The starting design was a 122-residue nanobody modelled against an alpha/beta fold hydrolase from Limosilactobacillus fermentum. Its CDR3 ran alongside a target strand, while CDR1, CDR2 and the framework covered a neighboring helix. All structures and outcomes were computed, with no experimental confirmation.

Target sequence: MELRADDGLRLNYQVVGHGQSLVFIHGFGGYQQVWTCQVEYFTSHGYQVVTYDQRNHGASQFDPNLDSIHRLSRDLQELLALPTITPPS

Starting nanobody: QVQLVESGGGLVQAGGSLRLSCAASGSSLSYLDVGWYRQAPGKQRELVAVIYSDGGTYYADSVEGRSTISSDNAKNTVYLQLSSLKPEDTAVYYCNALLFVPGDGMTVFAYWGQGTQVTVSS

In silico complex, binder last:
Amino acid sequence: MELRADDGLRLNYQVVGHGQSLVFIHGFGGYQQVWTCQVEYFTSHGYQVVTYDQRNHGASQFDPNLDSIHRLSRDLQELLALPTITPPS
Amino acid sequence: QVQLVESGGGLVQAGGSLRLSCAASGSSLSYLDVGWYRQAPGKQRELVAVIYSDGGTYYADSVEGRSTISSDNAKNTVYLQLSSLKPEDTAVYYCNALLFVPGDGMTVFAYWGQGTQVTVSS
């Protein structure tokens, strides 16, 4: 799955399962598949699990101007606006 | 377990103002990034504003200059003040909280309120 952030950068993400959302964010130099076991565990326990490759990682596009932790937090907030990541009512 | 309760929505005339509230329980605001989202009928949900746990703020272009997000840590409540309201601001407004748990990487719990309706009449 691919998100186009508001600055035009494309981010690769996955959403699996249903329920309360959990997001696993890889560390520096990582990528979203490091979470495969956690994805399997939590989706079997009633969570919706979201993983993504942060900008400059994995299958996501490179941003040569990345200099802000708020941009990375914003990427997550834009991801959570997607219809596939809907809060249960 | 974090719970969020929105309030302050309602019917308002174009040009008017509203203050939306998001009362949090189960965690202090000092550990939460709190965002407001909105969804108009037939449209995709969009991010409106964020207050980060460090006190920084972000506003979407659609509301910049017409909105203020703030927190009252004593009441554990985040506010979104909307002014110069337009009919296109009509939507259900949702509060969202992100609780960050460090480890090998980061685990983030996302919590949502039930939403509060804002209706702006012309």
């Amino acid at each position: 799955m691919e998100l186009r952030a508001d600055d035009g950068l494309r981010l690769n993400y996955q959403v699996v399962g249903h329920g309360q959302s959990l997001v696993f964010i890889h560390g520096f130099g990582g990528y979203q598949q490091v979470w495969t076991c956690q994805v399997e565990y939590f989706t079997s326990h009633g969570y919706q699990v979201v993983t993504y490759d942060q900008r400059n990682h994995g299958a996501s596009q490179f941003d040569p101007n990345l200099d802000s932790i708020h941009r990375l937090s914003r990427d997550l907030q834009e991801l959570l606006a997607l219809p596939t990541i809907t809060p249960p009512s | 377990q974090v719970q969020l309760v929105e309030s302050g929505g309602g019917l308002v005339q174009a040009g008017g103002s509203l203050r939306l509230s998001c009362a949090a329980s189960g965690s202090s605001l000092s550990y939460l990034d709190v965002g407001w989202y909105r969804q108009a009928p037939g449209k995709q949900r969009e991010l409106v504003a964020v207050i980060y746990s460090d006190g920084g703020t972000y506003y979407a272009d659609s509301v910049e200059g017409r909105s203020t997000i703030s927190s009252d840590n004593a009441k554990n409540t985040v506010y979104l003040q909307l002014s110069s309201l337009k009919p296109e601001d009509t939507a259900v407004y949702y509060c969202n909280a992100l609780l960050f748990v460090p480890g090998d990487g980061m685990t983030v719990f996302a919590y949502w309120g039930q939403g509060t309706q804002v209706t702006v009449s012309s």

Numbering is sequential along each chain. Binder M106, V108 and A110 made backbone hydrogen bonds to target I25, V23 and S21. On the helix, binder Y52 and D54 met target H70, and binder Y58 lay against target R74.

The replacement T107M improved predicted affinity. Threonine had touched target L22 and F24; methionine kept both and reached F42, suggesting that a longer, nonpolar side chain suited this hydrophobic patch. Binder M106 and F109 also gained packing. This variant became the parent sequence, the basis for further replacements.

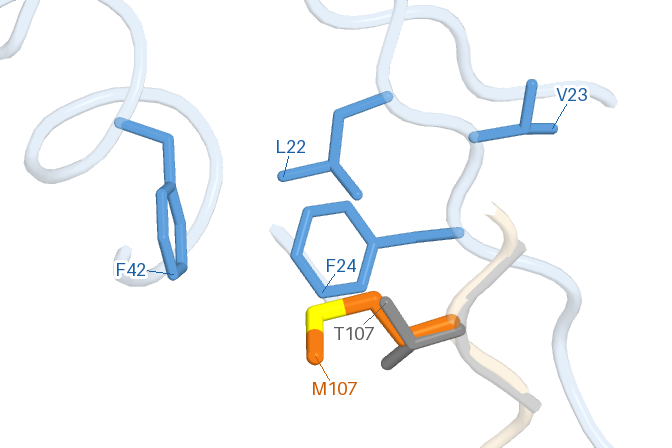
T107M beside target L22, F24 and F42, with the old side chain gray, the new one orange and target residues blue. Each close-up shows one of several predicted models, with close polar atoms joined by dashes; the text counts only contacts that most of the models share.

Modelling Y58H/M106V suggested poorer binding than the parent sequence. Histidine formed a hydrogen bond to target R74 but lacked the tyrosine's bond to D6. Valine kept the backbone bond to target I25 without methionine's packing there. Either loss could have mattered.

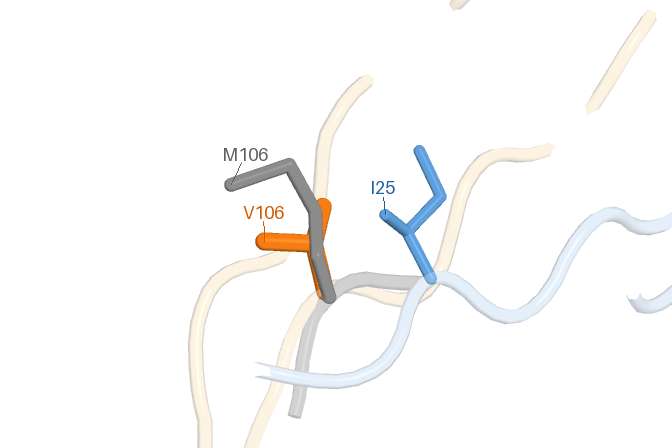
M106V beside target I25.

Taken as a pair, M106V/M107I appeared to disfavor modelled binding. Valine again gave up packing against target I25, while isoleucine kept F24 and exchanged L22 and F42 for W35. Binder F109 also left target Y47. The pair was not carried forward.

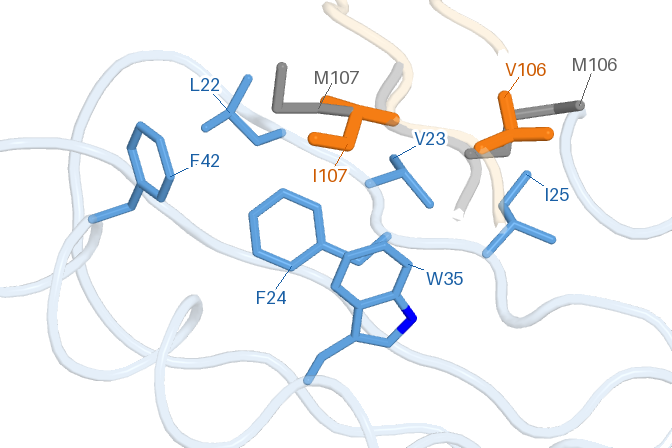
M106V/M107I among target L22, F24, I25, W35 and F42.

The G35R/V108P variant was predicted to be a far weaker binder than the parent sequence. It could not be placed reliably, so any explanation is inference. Proline lacks the amide hydrogen used in strand pairing and may have disrupted the bond to target V23, while arginine added bulk where glycine had grazed target Q77.

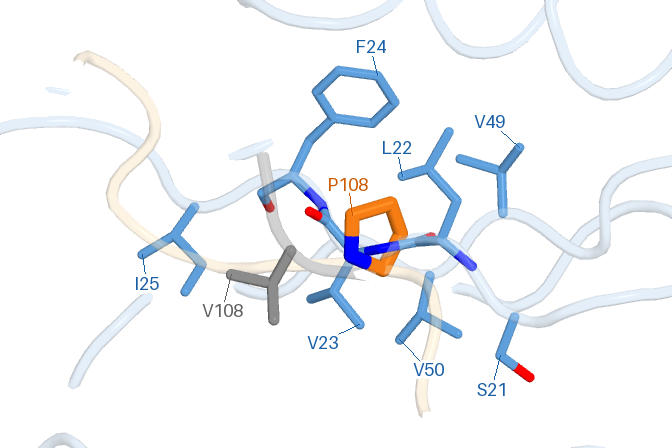
V108P, laid onto the earlier pose, beside target S21 through I25.

With L98N/G105S/F109I, the predicted interaction was reinforced. Asparagine largely withdrew from target L76 and L80, serine met target W35 where glycine had made little contact, and isoleucine kept target L22 while trading Y47 for Q20. Binder A110 gained a backbone hydrogen bond to target Q20. No replacement could be credited alone, and all three entered the parent sequence.

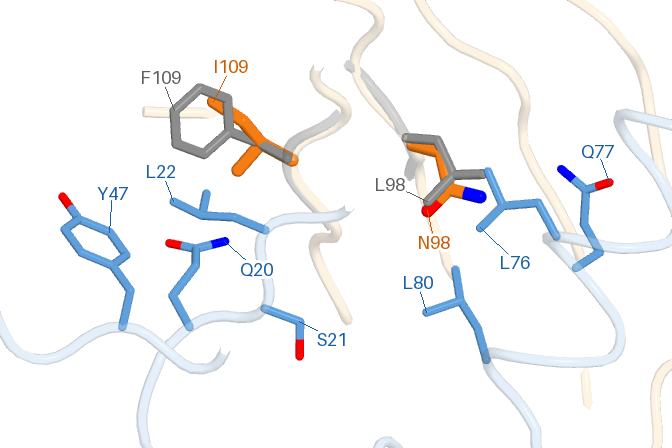
F109I and L98N with target Q20, L22, Y47, L76 and L80.

The D33N/M107I variant was computed to bind more strongly than this parent sequence and replaced it. Binder position 33 lost its charge but remained at the margin of target S73 and Q77. Methionine had by now rested only on target F24, and isoleucine added W35. M107I had earlier belonged to a losing pair, so its value may have depended on the accompanying residues.

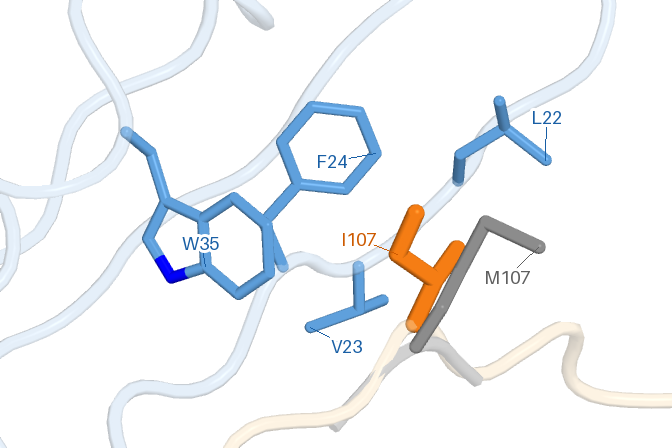
M107I beside target L22, F24 and W35.

Predicted affinity for Y52L was about level with the parent sequence, which was retained. Leucine preserved packing against target H70 and S73 but lost the hydrogen bond to the H70 backbone. That bond seemed dispensable, or was offset by new framework contacts around target L80 and L82.

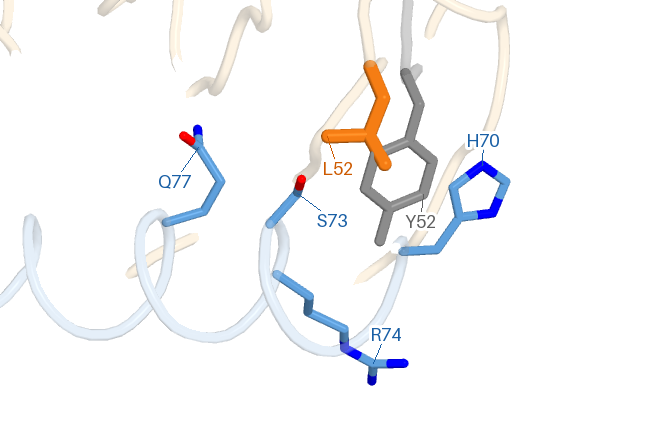
Binder Y52L against target H70, S73, R74 and Q77.

Modelling G56D suggested poorer binding. Aspartate pressed against target H70, which glycine had only brushed, and binder D54 lost its own packing there. The new side chain may have crowded or repelled its acidic neighbor, or strained a turn suited to glycine.

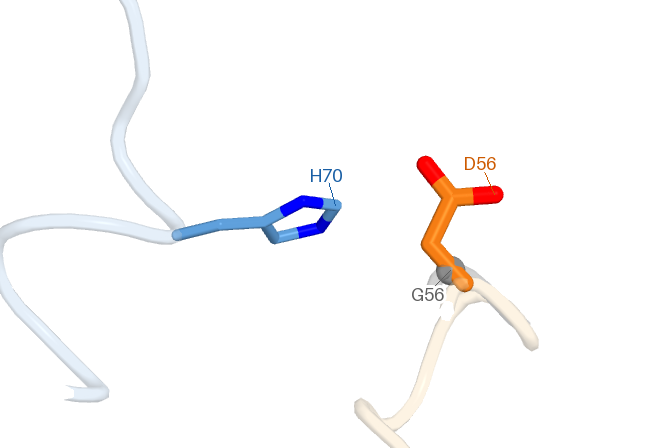
G56D beside target H70.

Together, Y58K/F100D appeared strongly to disfavor predicted binding, and no dependable arrangement emerged. Tyrosine had engaged target D6 and R74, and phenylalanine had bridged target I25, S73 and L76. A lysine beside arginine and a carboxylate in a largely nonpolar site were both plausible liabilities.

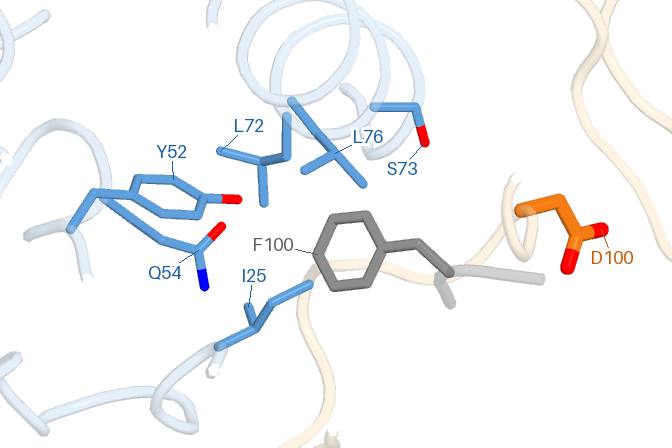
F100D among target I25, L72, S73 and L76.

The Y58M variant was a far weaker predicted binder than the parent sequence. Methionine still touched target R74 but made no hydrogen bond to D6. The nanobody shifted, and target H70 lost its packing with binder Y52 and its bond to binder D54. This single replacement suggested that tyrosine helped position CDR2 as a whole.

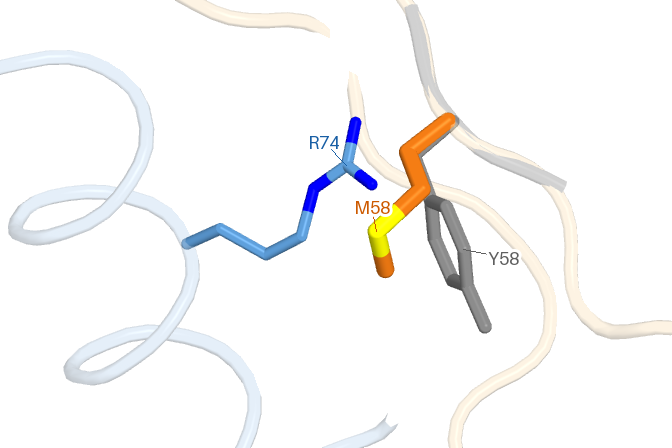
Y58M beside target R74, with the old binder laid onto the new pose.

With G56D/M106V, the modelled interaction was severely undermined. Aspartate again met target H70 at the expense of packing by binder D54. Valine retained the backbone bond and packed against target I25, but binder V108 lost I25 and binder S105 lost target H26. The decline exceeded that of G56D alone, implying a cost for valine in this setting.

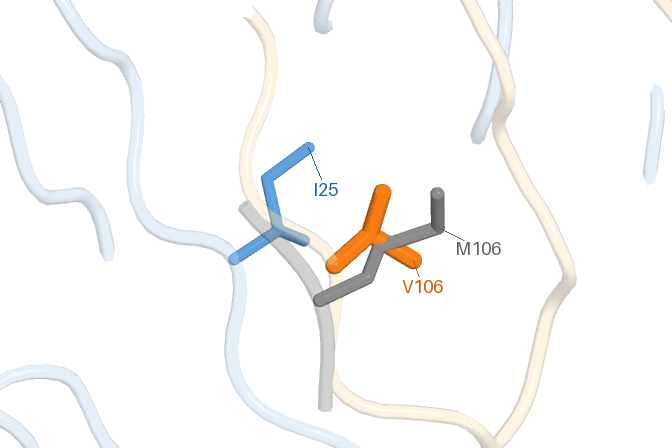
M106V next to target I25.

The Y52L/M106V variant was expected to bind about as strongly as the parent sequence and was not adopted. Leucine again covered target H70 and S73, and valine maintained the backbone bond to target I25. M106V therefore appeared tolerable in some combinations.

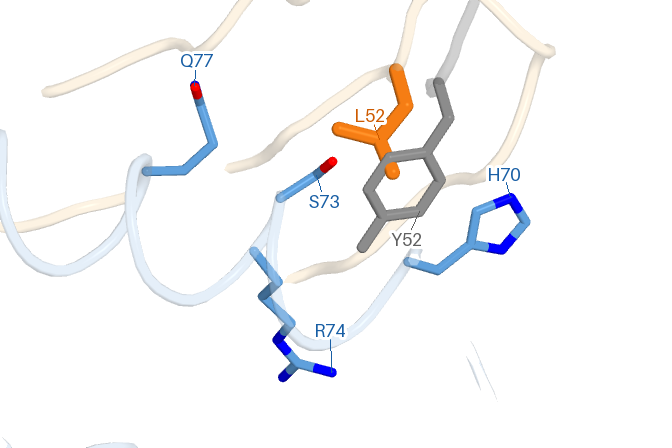
Binder Y52L beside target H70 and S73.

Predicted affinity fell steeply for G56D/D104E/M106V. Glutamate, like the aspartate before it, scarcely reached the target, and valine added packing on target I25. As in the other G56D variants, the new aspartate contacted target H70 while binder D54 lost packing there. Binder P102 also parted from target F28 and L72.

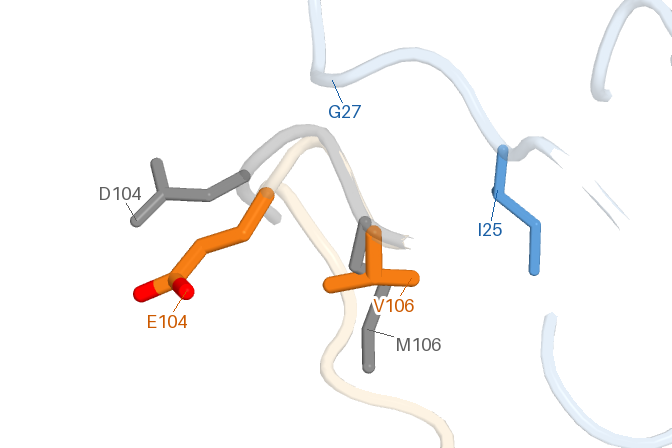
M106V and D104E near target I25 and G27.

Modelling Y52I suggested essentially unchanged binding, and the parent sequence stood. Isoleucine kept target S73 but gave up H70. Binder Y58 also lost its bond to target D6, as it had with Y52L alone, so the loss of that bond was unlikely to explain Y58M by itself.

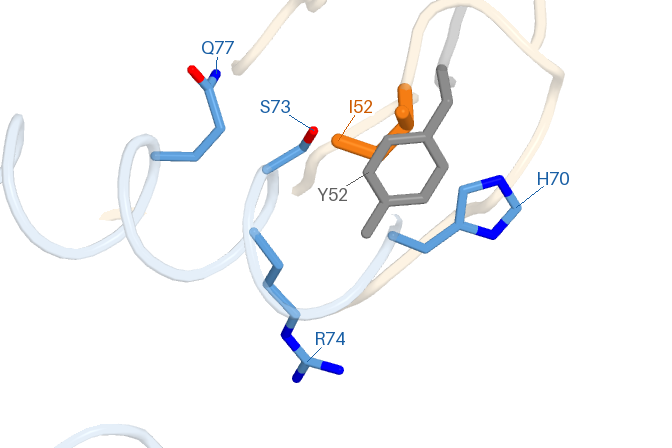
Binder Y52I with target H70, S73, R74 and Q77.

In combination, F100V/A110M appeared to weaken computed binding greatly. Valine made no lasting target contact where phenylalanine had spanned strand and helix, and binder G103 lost its backbone bond to target F28. Methionine extended from target L80 to S21, V23 and I85, yet that extra contact either failed to compensate or was itself disruptive.

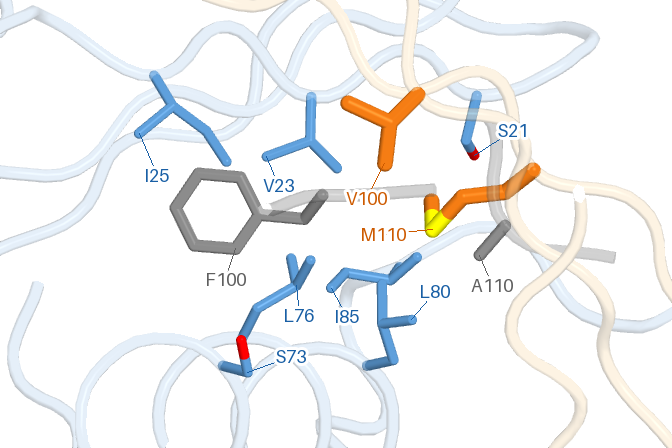
A110M and F100V among target S21, V23, I25, L76, L80 and I85.

The S105G/M106L variant was predicted to be a much weaker binder than the parent sequence. Glycine surrendered serine's packing on target H26 and W35 and its hydrogen bond to the G27 backbone. Leucine kept the strand pairing and packed against target I25, which binder F100 no longer did. Removing serine was a plausible cause, though not an isolated one.

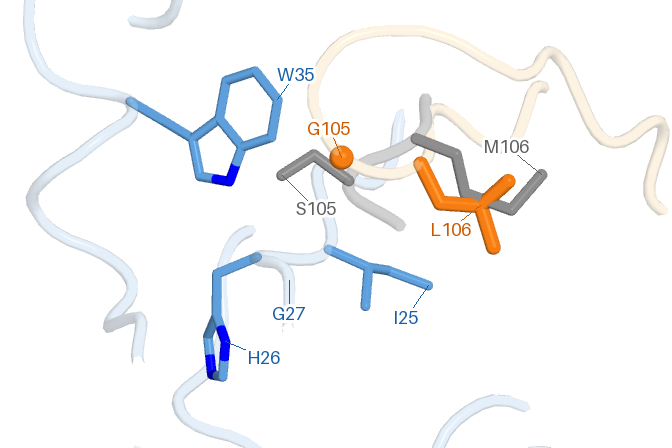
M106L and S105G beside target I25, H26, G27 and W35.

With D54S/G103S, the predicted interaction was sharply undermined. Serine at 54 lost aspartate's hydrogen bond and packing with target H70. Serine at 103 lost the backbone bond to target F28, perhaps because the loop needed glycine's conformational freedom. The two effects could not be separated.

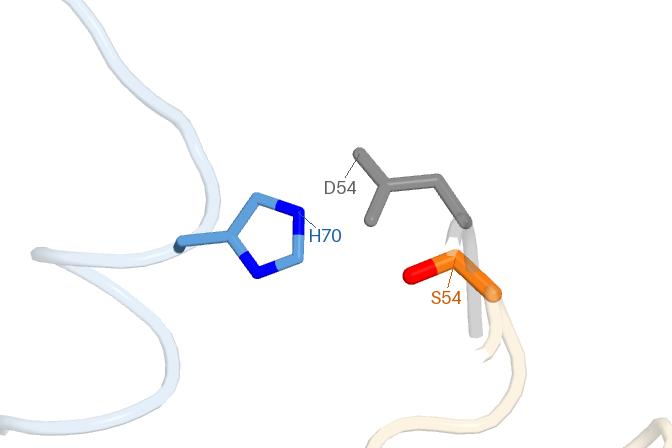
D54S beside target H70.

The best design carried D33N/L98N/G105S/T107I/F109I relative to the start. It was predicted to bind far better, with a confidently modelled interface.

Final nanobody: QVQLVESGGGLVQAGGSLRLSCAASGSSLSYLNVGWYRQAPGKQRELVAVIYSDGGTYYADSVEGRSTISSDNAKNTVYLQLSSLKPEDTAVYYCNANLFVPGDSMIVIAYWGQGTQVTVSS

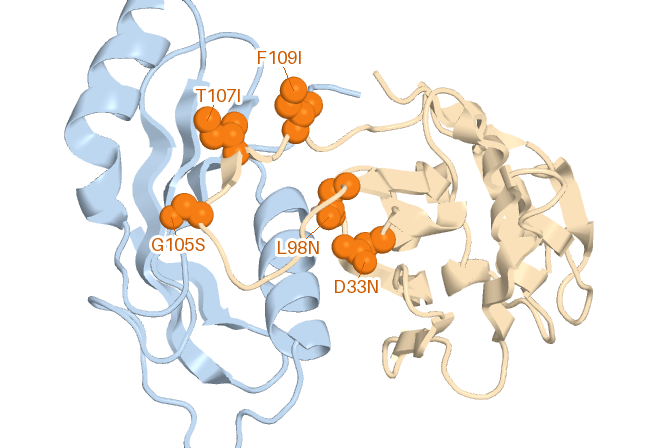
The final complex, with the target pale blue, the binder pale orange and side chains changed from the start as orange spheres.

Overall, the predictions favored a CDR3 whose backbone paired with the target, through binder G103, M106 and V108 to target F28, I25 and V23. Around that pairing they favored a large aromatic at binder position 100, a small hydrogen-bonding serine at 105, and a hydrophobic side chain at 107 against target F24 and its neighbors. Of these preferences, only the last was supported by a single replacement.

On the target helix, the predictions favored binder Y58 against target R74 and binder D54 against target H70, with glycine left at binder position 56. Binder position 52 accepted tyrosine, leucine or isoleucine. Aspartate at 56 and methionine at 58 were disfavored individually, as were combinations that put proline in the paired strand, shrank or charged position 100, or removed the hydrogen bonds to the target loop at G27 and F28.